The starting design was a 112-residue nanobody directed at a DUF1330 domain-containing protein from Novosphingobium. Its structures were computed, and every verdict on binding below is a prediction drawn from a modelled interface, not a measurement.

Target sequence: MASYVLSMMNKHDLAKYGEYMAQGFVSLEGLPFEVVVGENLETLEGTAPGSSVVLMKFPDKDAAMKWYRSEAYQKAIPIRHQAAETIFAVHFTDDQ

Starting nanobody, numbered sequentially along the chain: EVQLVESGGGLVQAGGSLRLSCVASGITLSKNTLAWYRQPPGNERDWVATIFRDFIAYADSVKGRFTVSRDNAKNTLYLQMNSLEPEDTATYYCWDARKDIWGQGTLVTVSS

The predicted pose of the binder on its target:
Amino acid sequence: MASYVLSMMNKHDLAKYGEYMAQGFVSLEGLPFEVVVGENLETLEGTAPGSSVVLMKFPDKDAAMKWYRSEAYQKAIPIRHQAAETIFAVHFTDDQ
Amino acid sequence: EVQLVESGGGLVQAGGSLRLSCVASGITLSKNTLAWYRQPPGNERDWVATIFRDFIAYADSVKGRFTVSRDNAKNTLYLQMNSLEPEDTATYYCWDARKDIWGQGTLVTVSS
Repeated sequence: MASYVLSMMNKHDLAKYGEYMAQGFVSLEGLPFEVVVGENLETLEGTAPGSSVVLMKFPDKDAAMKWYRSEAYQKAIPIRHQAAETIFAVHFTDDQ
Repeated sequence: EVQLVESGGGLVQAGGSLRLSCVASGITLSKNTLAWYRQPPGNERDWVATIFRDFIAYADSVKGRFTVSRDNAKNTLYLQMNSLEPEDTATYYCWDARKDIWGQGTLVTVSS
């Protein structure tokens, strides 16, 4: 089953977010993943608490957790926190 | 051994264009995270752009004027700089983010 990591955030320092992206990409080098980034959200129902979304797809949960818990990604997390307010970051699987 | 060598800097009038090259050895550009940074005289090194696979991000100050590209056959990263302004004067560096390796830099001077 494929694994997904979905996050939503409000960016308040785009230059710092660029630094996070570089370190985040380093953490993904050599890993199988797909990513979709949404920046221009259109609210269809309810209230969206953030303005940016990132959806990542990994082949399985072990791959997703290996990435998330990697030393490289863990070092990038403080940079993301300096650049953006994280609304949530969640993992789920495709149970189809 | 990983080595990055920048070239293409020089003196240019405001409004002009330059293309910088970064030739890499010891790494495969299509698999690595690479970036351009610049250091204005007497200032800190500023982020310009990052490329990883098909993902490219730019600093707001250069969006629409600068373009990153690569030639995998030549293992070369490019920075096309258009509509240059005096504020773009800096030493430009190519950086491999994983190895934390910098090139020697290439100086760009934009005259008014």

The nanobody lay against a helical stretch of the target and the neighbouring loop and strand. In CDR1, Thr33 rested on target Ala22 and Phe25 and hydrogen-bonded to the Val26 backbone and to Glu29. In CDR3, Arg98 lay against target Val26 and formed a salt bridge with Glu29.

CDR2 covered a largely hydrophobic surface. Its Phe52 sat among target Phe25, Leu28, Glu29 and Phe33, while Thr50 met target Ala22, Arg53 met Phe33, Phe55 met Phe25 and Val35, and Ala57 met Met21. Framework Trp47 lay over target Gly18. Each step below was compared with its parent, the best design up to that point.

## Step 1: Thr33Met/Arg98Lys

Thr33Met/Arg98Lys was predicted to diminish binding. Both original residues had held target Val26 and Glu29, and the variant could not be placed reliably. Methionine lacks threonine's hydroxyl, while lysine keeps the charge but offers fewer hydrogen-bond donors than arginine. This step could not separate their effects.

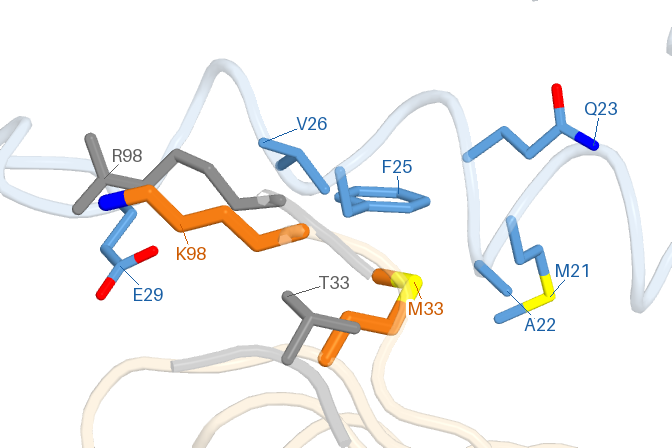
Thr33Met/Arg98Lys near target Phe25, Val26 and Glu29, with old side chains gray, new ones orange and target residues blue. Throughout, dashed lines are the polar contacts of just the one model drawn; the discussion ignores those that don't recur across predictions.

## Step 2: Thr33Trp

With Thr33Trp alone, predicted binding was reduced, and no dependable pose emerged. Threonine had fitted closely against the target helix while hydrogen-bonding to Val26 and Glu29. A bulky indole probably could not reproduce that compact, polar fit.

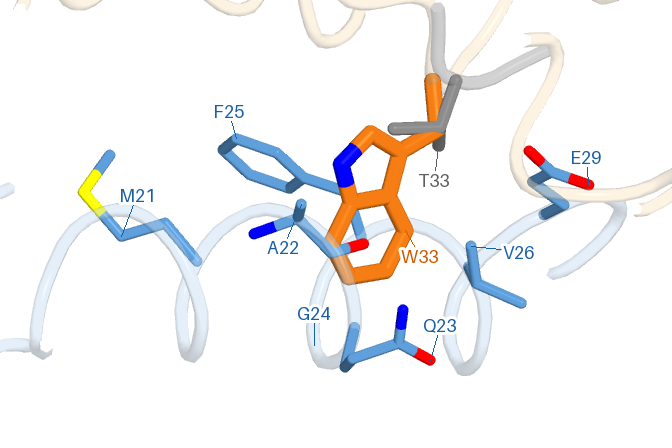
Thr33Trp laid onto the parent's pose, beside target Ala22, Phe25, Val26 and Glu29.

## Step 3: Thr33Ser/Ala97Leu

Thr33Ser/Ala97Leu was expected to reduce affinity, and left the binding mode uncertain. Serine kept the hydroxyl but dropped a methyl group that may have supported packing. In CDR3, Ala97 had only grazed target Gln23 and Val26, where leucine may have been too large. Either mutation could have been responsible.

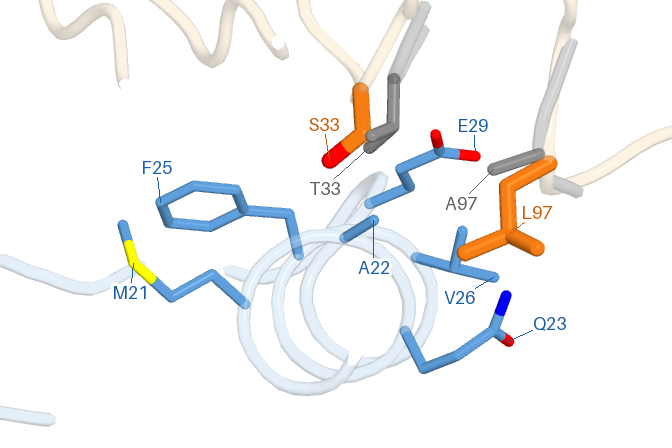
Thr33Ser/Ala97Leu laid onto the parent's pose, near target Gln23, Phe25, Val26 and Glu29.

## Step 4: Phe52Ile/Arg98Lys

The modelled interface deteriorated with Phe52Ile/Arg98Lys, and the nanobody had no convincing placement. Isoleucine is hydrophobic, but it branches close to the backbone and may have fitted poorly between target Phe25, Leu28 and Phe33. The accompanying lysine prevented a firm attribution.

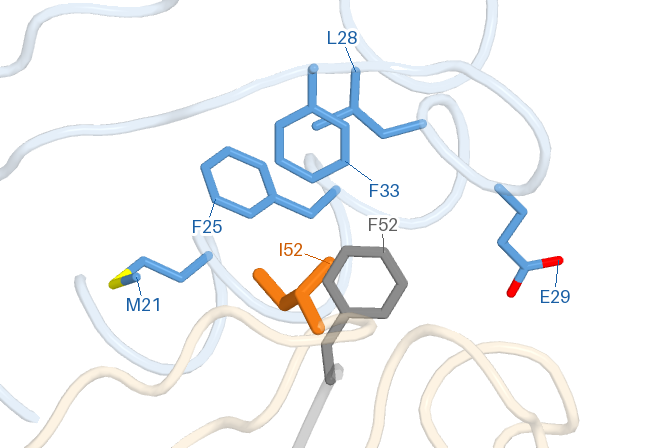
Phe52Ile among target Phe25, Leu28, Glu29 and Phe33.

## Step 5: Ala57Val

Ala57Val was predicted to be neutral. Valine kept alanine's contact with target Met21 and also reached Phe25. This CDR2 position apparently had room for a slightly larger side chain, but the extra contact brought no clear benefit, and the parent was retained.

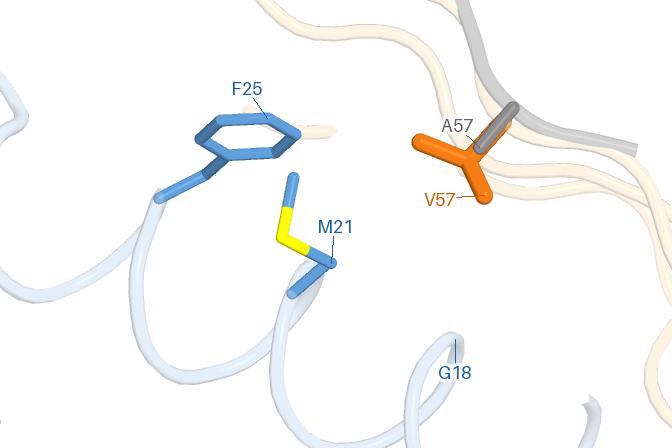
Ala57Val beside target Gly18, Met21 and Phe25.

## Step 6: Arg53Asp

Arg53Asp was predicted to be deleterious, with no trustworthy pose. Arginine's long side chain had lain against target Phe33. Aspartate probably offered too little surface for that ring, and it brought a negative charge to a region bearing target Glu29 and Glu34.

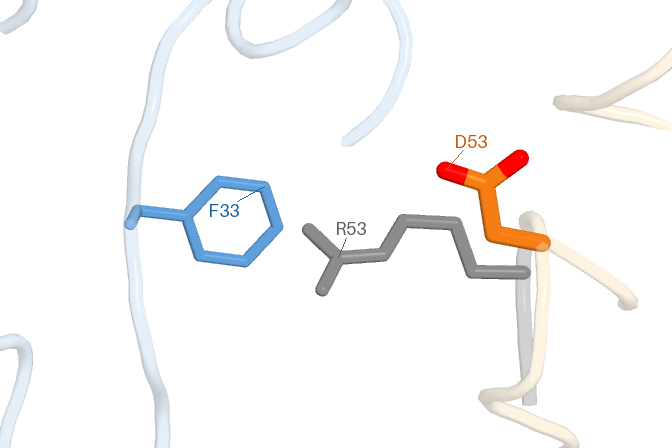
Arg53Asp next to target Phe33.

## Step 7: Thr33Ala/Phe52Asn

Predicted binding fell with Thr33Ala/Phe52Asn, and the complex could not be modelled with confidence. Alanine removed the hydroxyl beside target Val26 and Glu29, while asparagine put a small polar amide into the hydrophobic patch around target Phe25. Both were plausible causes.

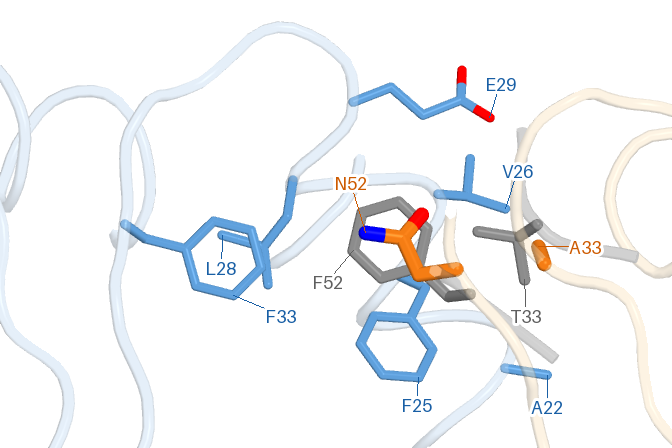
Thr33Ala/Phe52Asn near target Phe25, Val26, Leu28, Glu29 and Phe33.

## Step 8: Arg98Tyr

Arg98Tyr was expected to reduce affinity sharply, and yielded no credible pose. Tyrosine could not replace the salt bridge to target Glu29, and its rigid ring may have fitted badly beside Val26. The position appeared to favor a flexible, positively charged side chain.

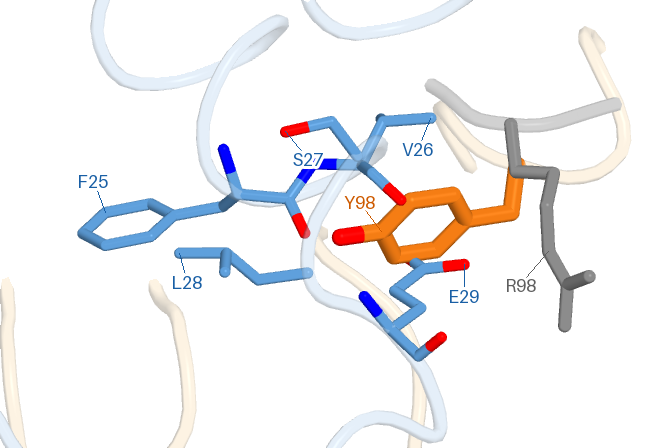
Arg98Tyr laid onto the parent's pose, near target Val26 and Glu29.

## Step 9: Thr50Asp/Arg98Lys

Thr50Asp/Arg98Lys left predicted binding essentially unchanged. Asp50 still touched target Ala22 and added a hydrogen bond to its backbone, while Lys98 kept the Val26 contact and the Glu29 salt bridge. Lysine was therefore compatible with this interface, which pointed toward its partner mutations in steps 1 and 4. The starting design remained the parent.

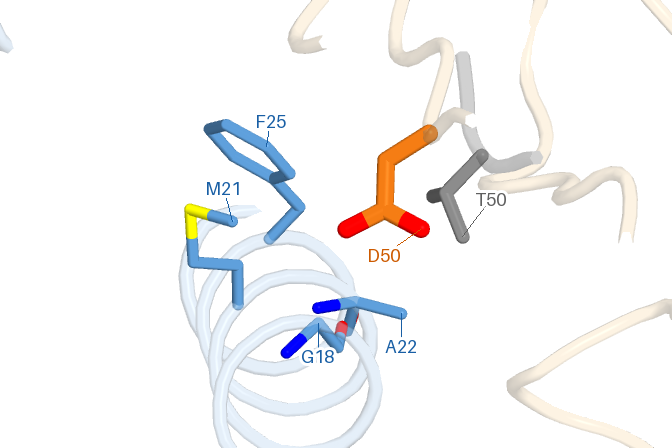
Thr50Asp beside target Met21, Ala22 and Phe25.

## Step 10: Asn32His/Phe52Leu

Asn32His/Phe52Leu was predicted to boost binding greatly, and became the new parent. In CDR1, His32 only brushed target Glu29, as asparagine had. Leu52 met the same target residues as phenylalanine: Phe25, Leu28, Glu29 and Phe33.

Elsewhere, Trp47 gained contact with target Met21, Phe55 reached target Phe33, and framework Lys63 formed a salt bridge with target Glu39, while the binder's Thr33 lost contact with Ala22. The smaller leucine may have let the nanobody settle more snugly, although neither mutation was tested alone.

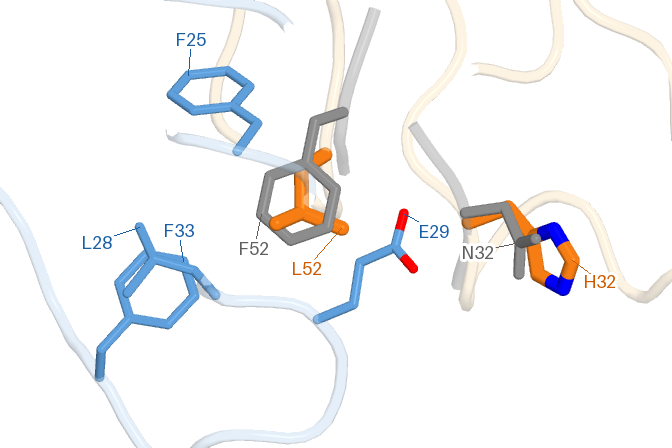
Asn32His/Phe52Leu with target Phe25, Leu28, Glu29 and Phe33.

## Step 11: Arg98Lys

On its own, Arg98Lys improved the modelled interface and was carried forward. In this parent, arginine had touched target Glu29 and formed a salt bridge with it. Lysine kept the bridge and lay against Val26 instead.

Trp47 also gained target Tyr17, Thr50 gained Met21, and framework Asp60 exchanged a contact with target Leu14 for a salt bridge with Lys11. The slimmer cation may have allowed a small adjustment across the whole interface.

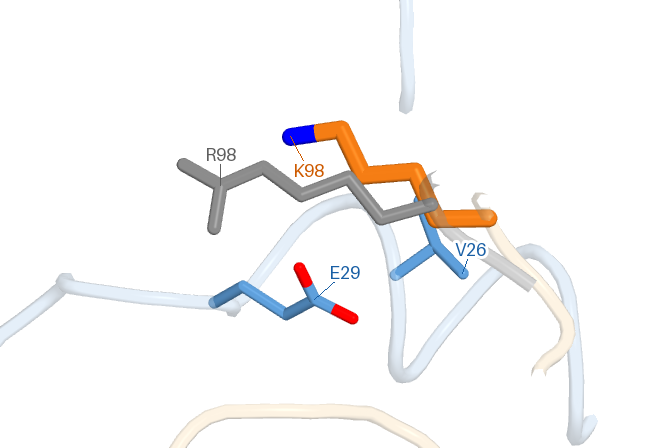
Arg98Lys beside target Val26 and Glu29.

## Step 12: Thr50Arg/Leu52Lys

Thr50Arg/Leu52Lys was predicted to be strongly deleterious, and no reliable pose was found. Thr50 had rested on target Met21 and Phe25, and Leu52 had occupied the patch between Phe25, Leu28 and Phe33. Long, charged side chains were probably hard to bury there, though their separate costs were unknown.

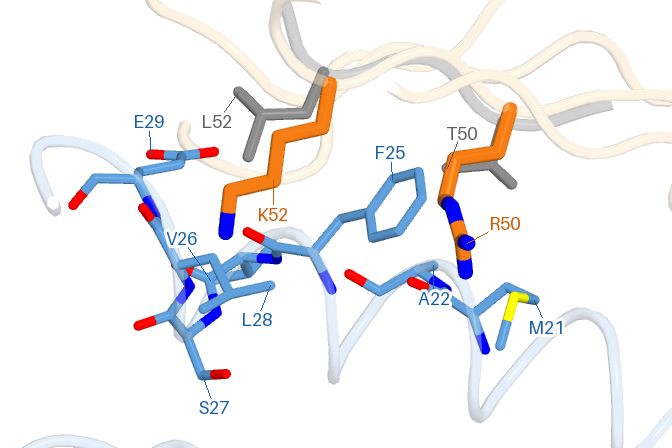
Thr50Arg/Leu52Lys laid onto the parent's pose, near target Met21, Phe25, Leu28 and Glu29.

## Step 13: His32Val/Thr50Val

His32Val/Thr50Val was expected to enhance affinity, and both mutations were kept. Val32, like histidine, scarcely reached target Glu29. Val50 retained the contacts with target Met21 and Phe25 and added Ala22. Trp47 lost Met21 but gained a hydrogen bond to the target Leu14 backbone.

Replacing threonine's hydroxyl with a methyl preserved its shape while matching a nonpolar surface. That made position 50 the likelier source of the gain, though the pairing left this unproven.

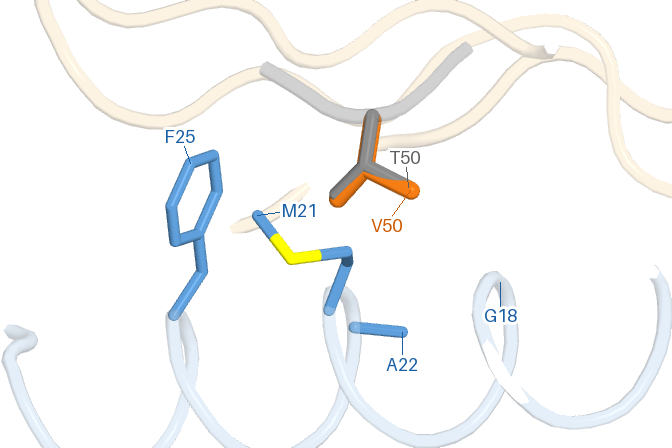
Thr50Val against target Met21, Ala22 and Phe25.

## Step 14: Thr33Met/Leu52His

Predicted binding dropped steeply with Thr33Met/Leu52His, and the placement became uncertain. In the parent, Thr33 had hydrogen-bonded to target Glu29 and to the backbone of Phe25 and Val26. Methionine could not supply the hydroxyl, and histidine brought a polar ring into leucine's hydrophobic site. Either or both may have disrupted the fit.

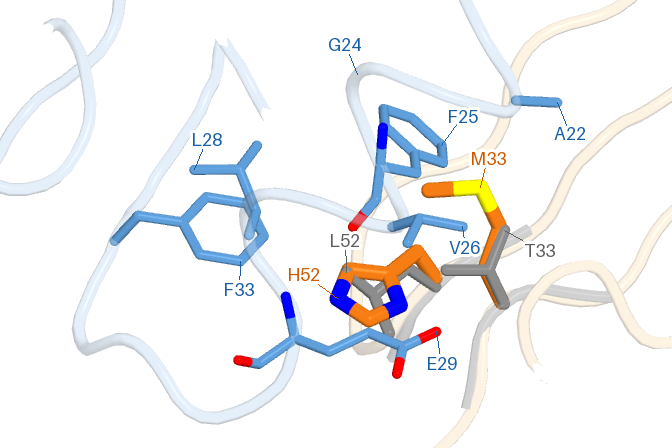
Thr33Met/Leu52His laid onto the parent's pose, near target Phe25, Val26, Leu28, Glu29 and Phe33.

## Step 15: Lys31Ile/Val32Thr

Lys31Ile/Val32Thr was predicted to be neutral, so the parent stayed. Both CDR1 positions made only glancing contact with target Glu29, before and after. Their place at the rim probably explained why changes in charge and polarity had so little net effect.

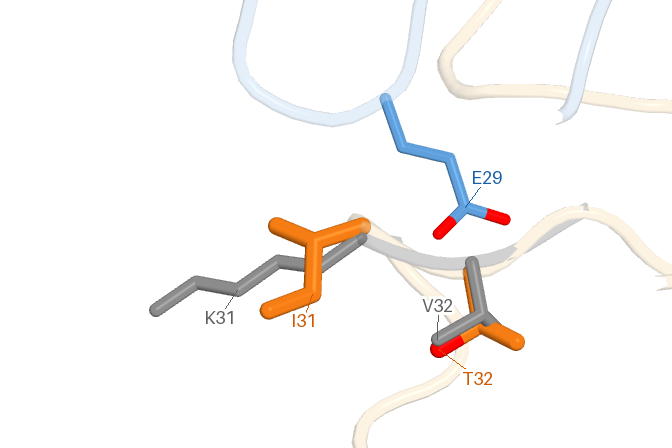
Lys31Ile/Val32Thr near target Glu29.

## Step 16: Ile51Glu/Leu52Ile

With Ile51Glu/Leu52Ile, the modelled interface deteriorated severely and no convincing pose remained. Ile51 had hardly touched target Phe25, so glutamate may have acted by unsettling CDR2 itself. Isoleucine at 52 had also accompanied a loss in step 4, suggesting that branching mattered as well as hydrophobicity, although it was never tested alone.

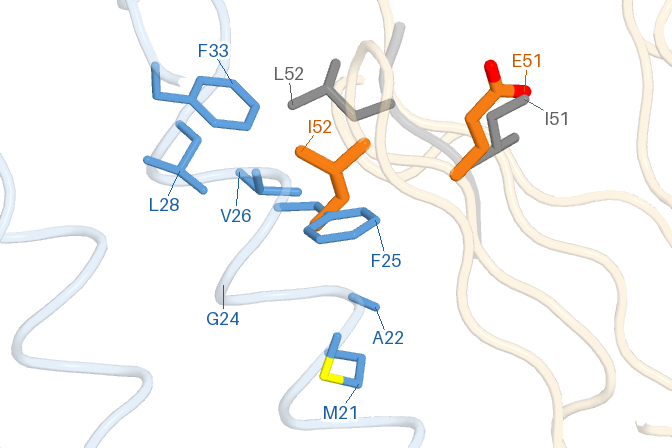
Ile51Glu/Leu52Ile laid onto the parent's pose, near target Phe25, Leu28 and Phe33.

## Step 17: Val32His/Phe55Leu

Val32His/Phe55Leu was predicted to diminish binding. Position 32 stayed at the fringe of target Glu29. Phe55 had covered target Phe33, Glu34 and Val35, whereas leucine gave up Glu34 and touched Phe25.

Salt bridges from Arg53 to target Glu34 and from Asp60 to target Lys11 were lost. These apparently outweighed a regained Trp47 contact with Met21 and relief of the like-charge approach between binder Lys63 and target Lys11. The aromatic ring may have held CDR2 against the strand, but the return to histidine could also have contributed.

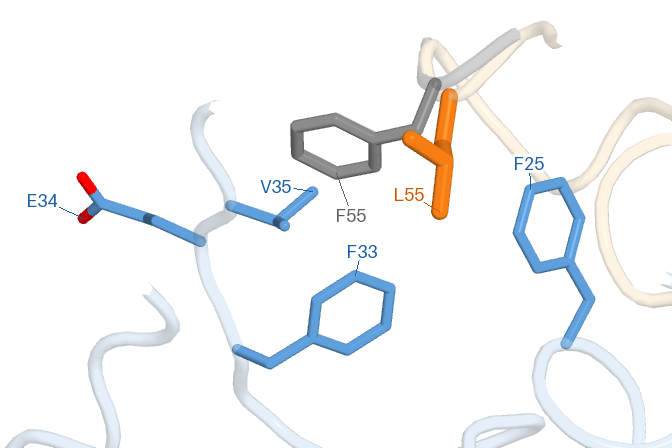
Phe55Leu beside target Phe25, Phe33, Glu34 and Val35.

## Step 18: Ile51Trp/Phe55Asp

Ile51Trp/Phe55Asp was expected to reduce affinity greatly, and could not be positioned dependably. Aspartate replaced the ring that had covered target Phe33 and Val35 with a negative charge near Glu34. Tryptophan added bulk at a position with little target contact and may have distorted CDR2. Their effects could not be separated.

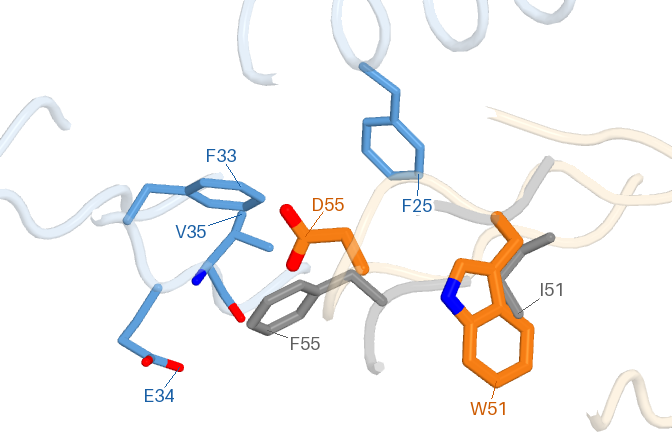
Ile51Trp/Phe55Asp laid onto the parent's pose, near target Phe25, Phe33, Glu34 and Val35.

## The final design

The best design was the one from step 13, carrying Asn32Val/Thr50Val/Phe52Leu/Arg98Lys relative to the start. Its interface was modelled with confidence, and its predicted binding was greatly improved.

Final sequence: EVQLVESGGGLVQAGGSLRLSCVASGITLSKVTLAWYRQPPGNERDWVAVILRDFIAYADSVKGRFTVSRDNAKNTLYLQMNSLEPEDTATYYCWDAKKDIWGQGTLVTVSS

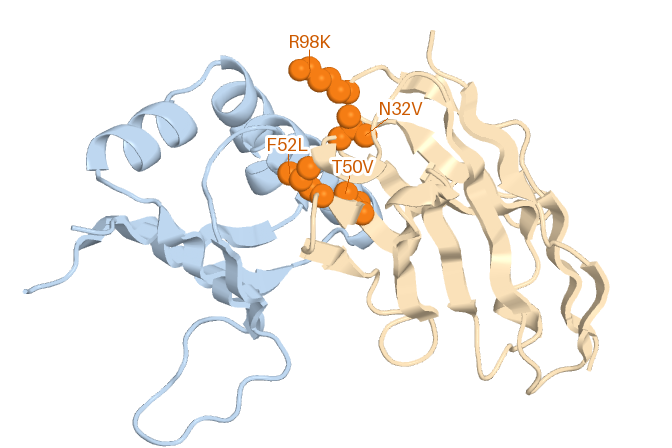
The final complex, with the target pale blue, the binder pale orange and side chains that differ from the start as orange spheres.

## What the target wants

The predictions favored well-fitted hydrophobic side chains over target Met21, Ala22, Phe25, Leu28, Phe33 and Val35. On the binder, that meant valine at 50, leucine at 52 and phenylalanine at 55, with alanine or valine at 57. Position 50 also tolerated aspartate in one pairing.

Polar contacts surrounded this patch. Binder Thr33 hydrogen-bonded to the helix backbone and Glu29, and every variant that replaced it had lower predicted binding. Arg53 lay on target Phe33 and paired with Glu34. Position 98 favored a flexible cation, preferably lysine, although the final model retained only its Val26 contact and not the Glu29 bridge.

The framework took part too. Trp47 covered target Tyr17 and Gly18, while Asp60 and Lys63 paired with target Lys11 and Glu39 respectively, each also lying near a like charge. Positions 31 and 32 made little contact and appeared more permissive.

The predictions argued most directly against tryptophan at 33, aspartate at 53 and tyrosine at 98. On the weaker evidence of paired mutations, they also disfavored arginine at 50, glutamate or tryptophan at 51, isoleucine or polar residues at 52, and loss of the aromatic ring at 55.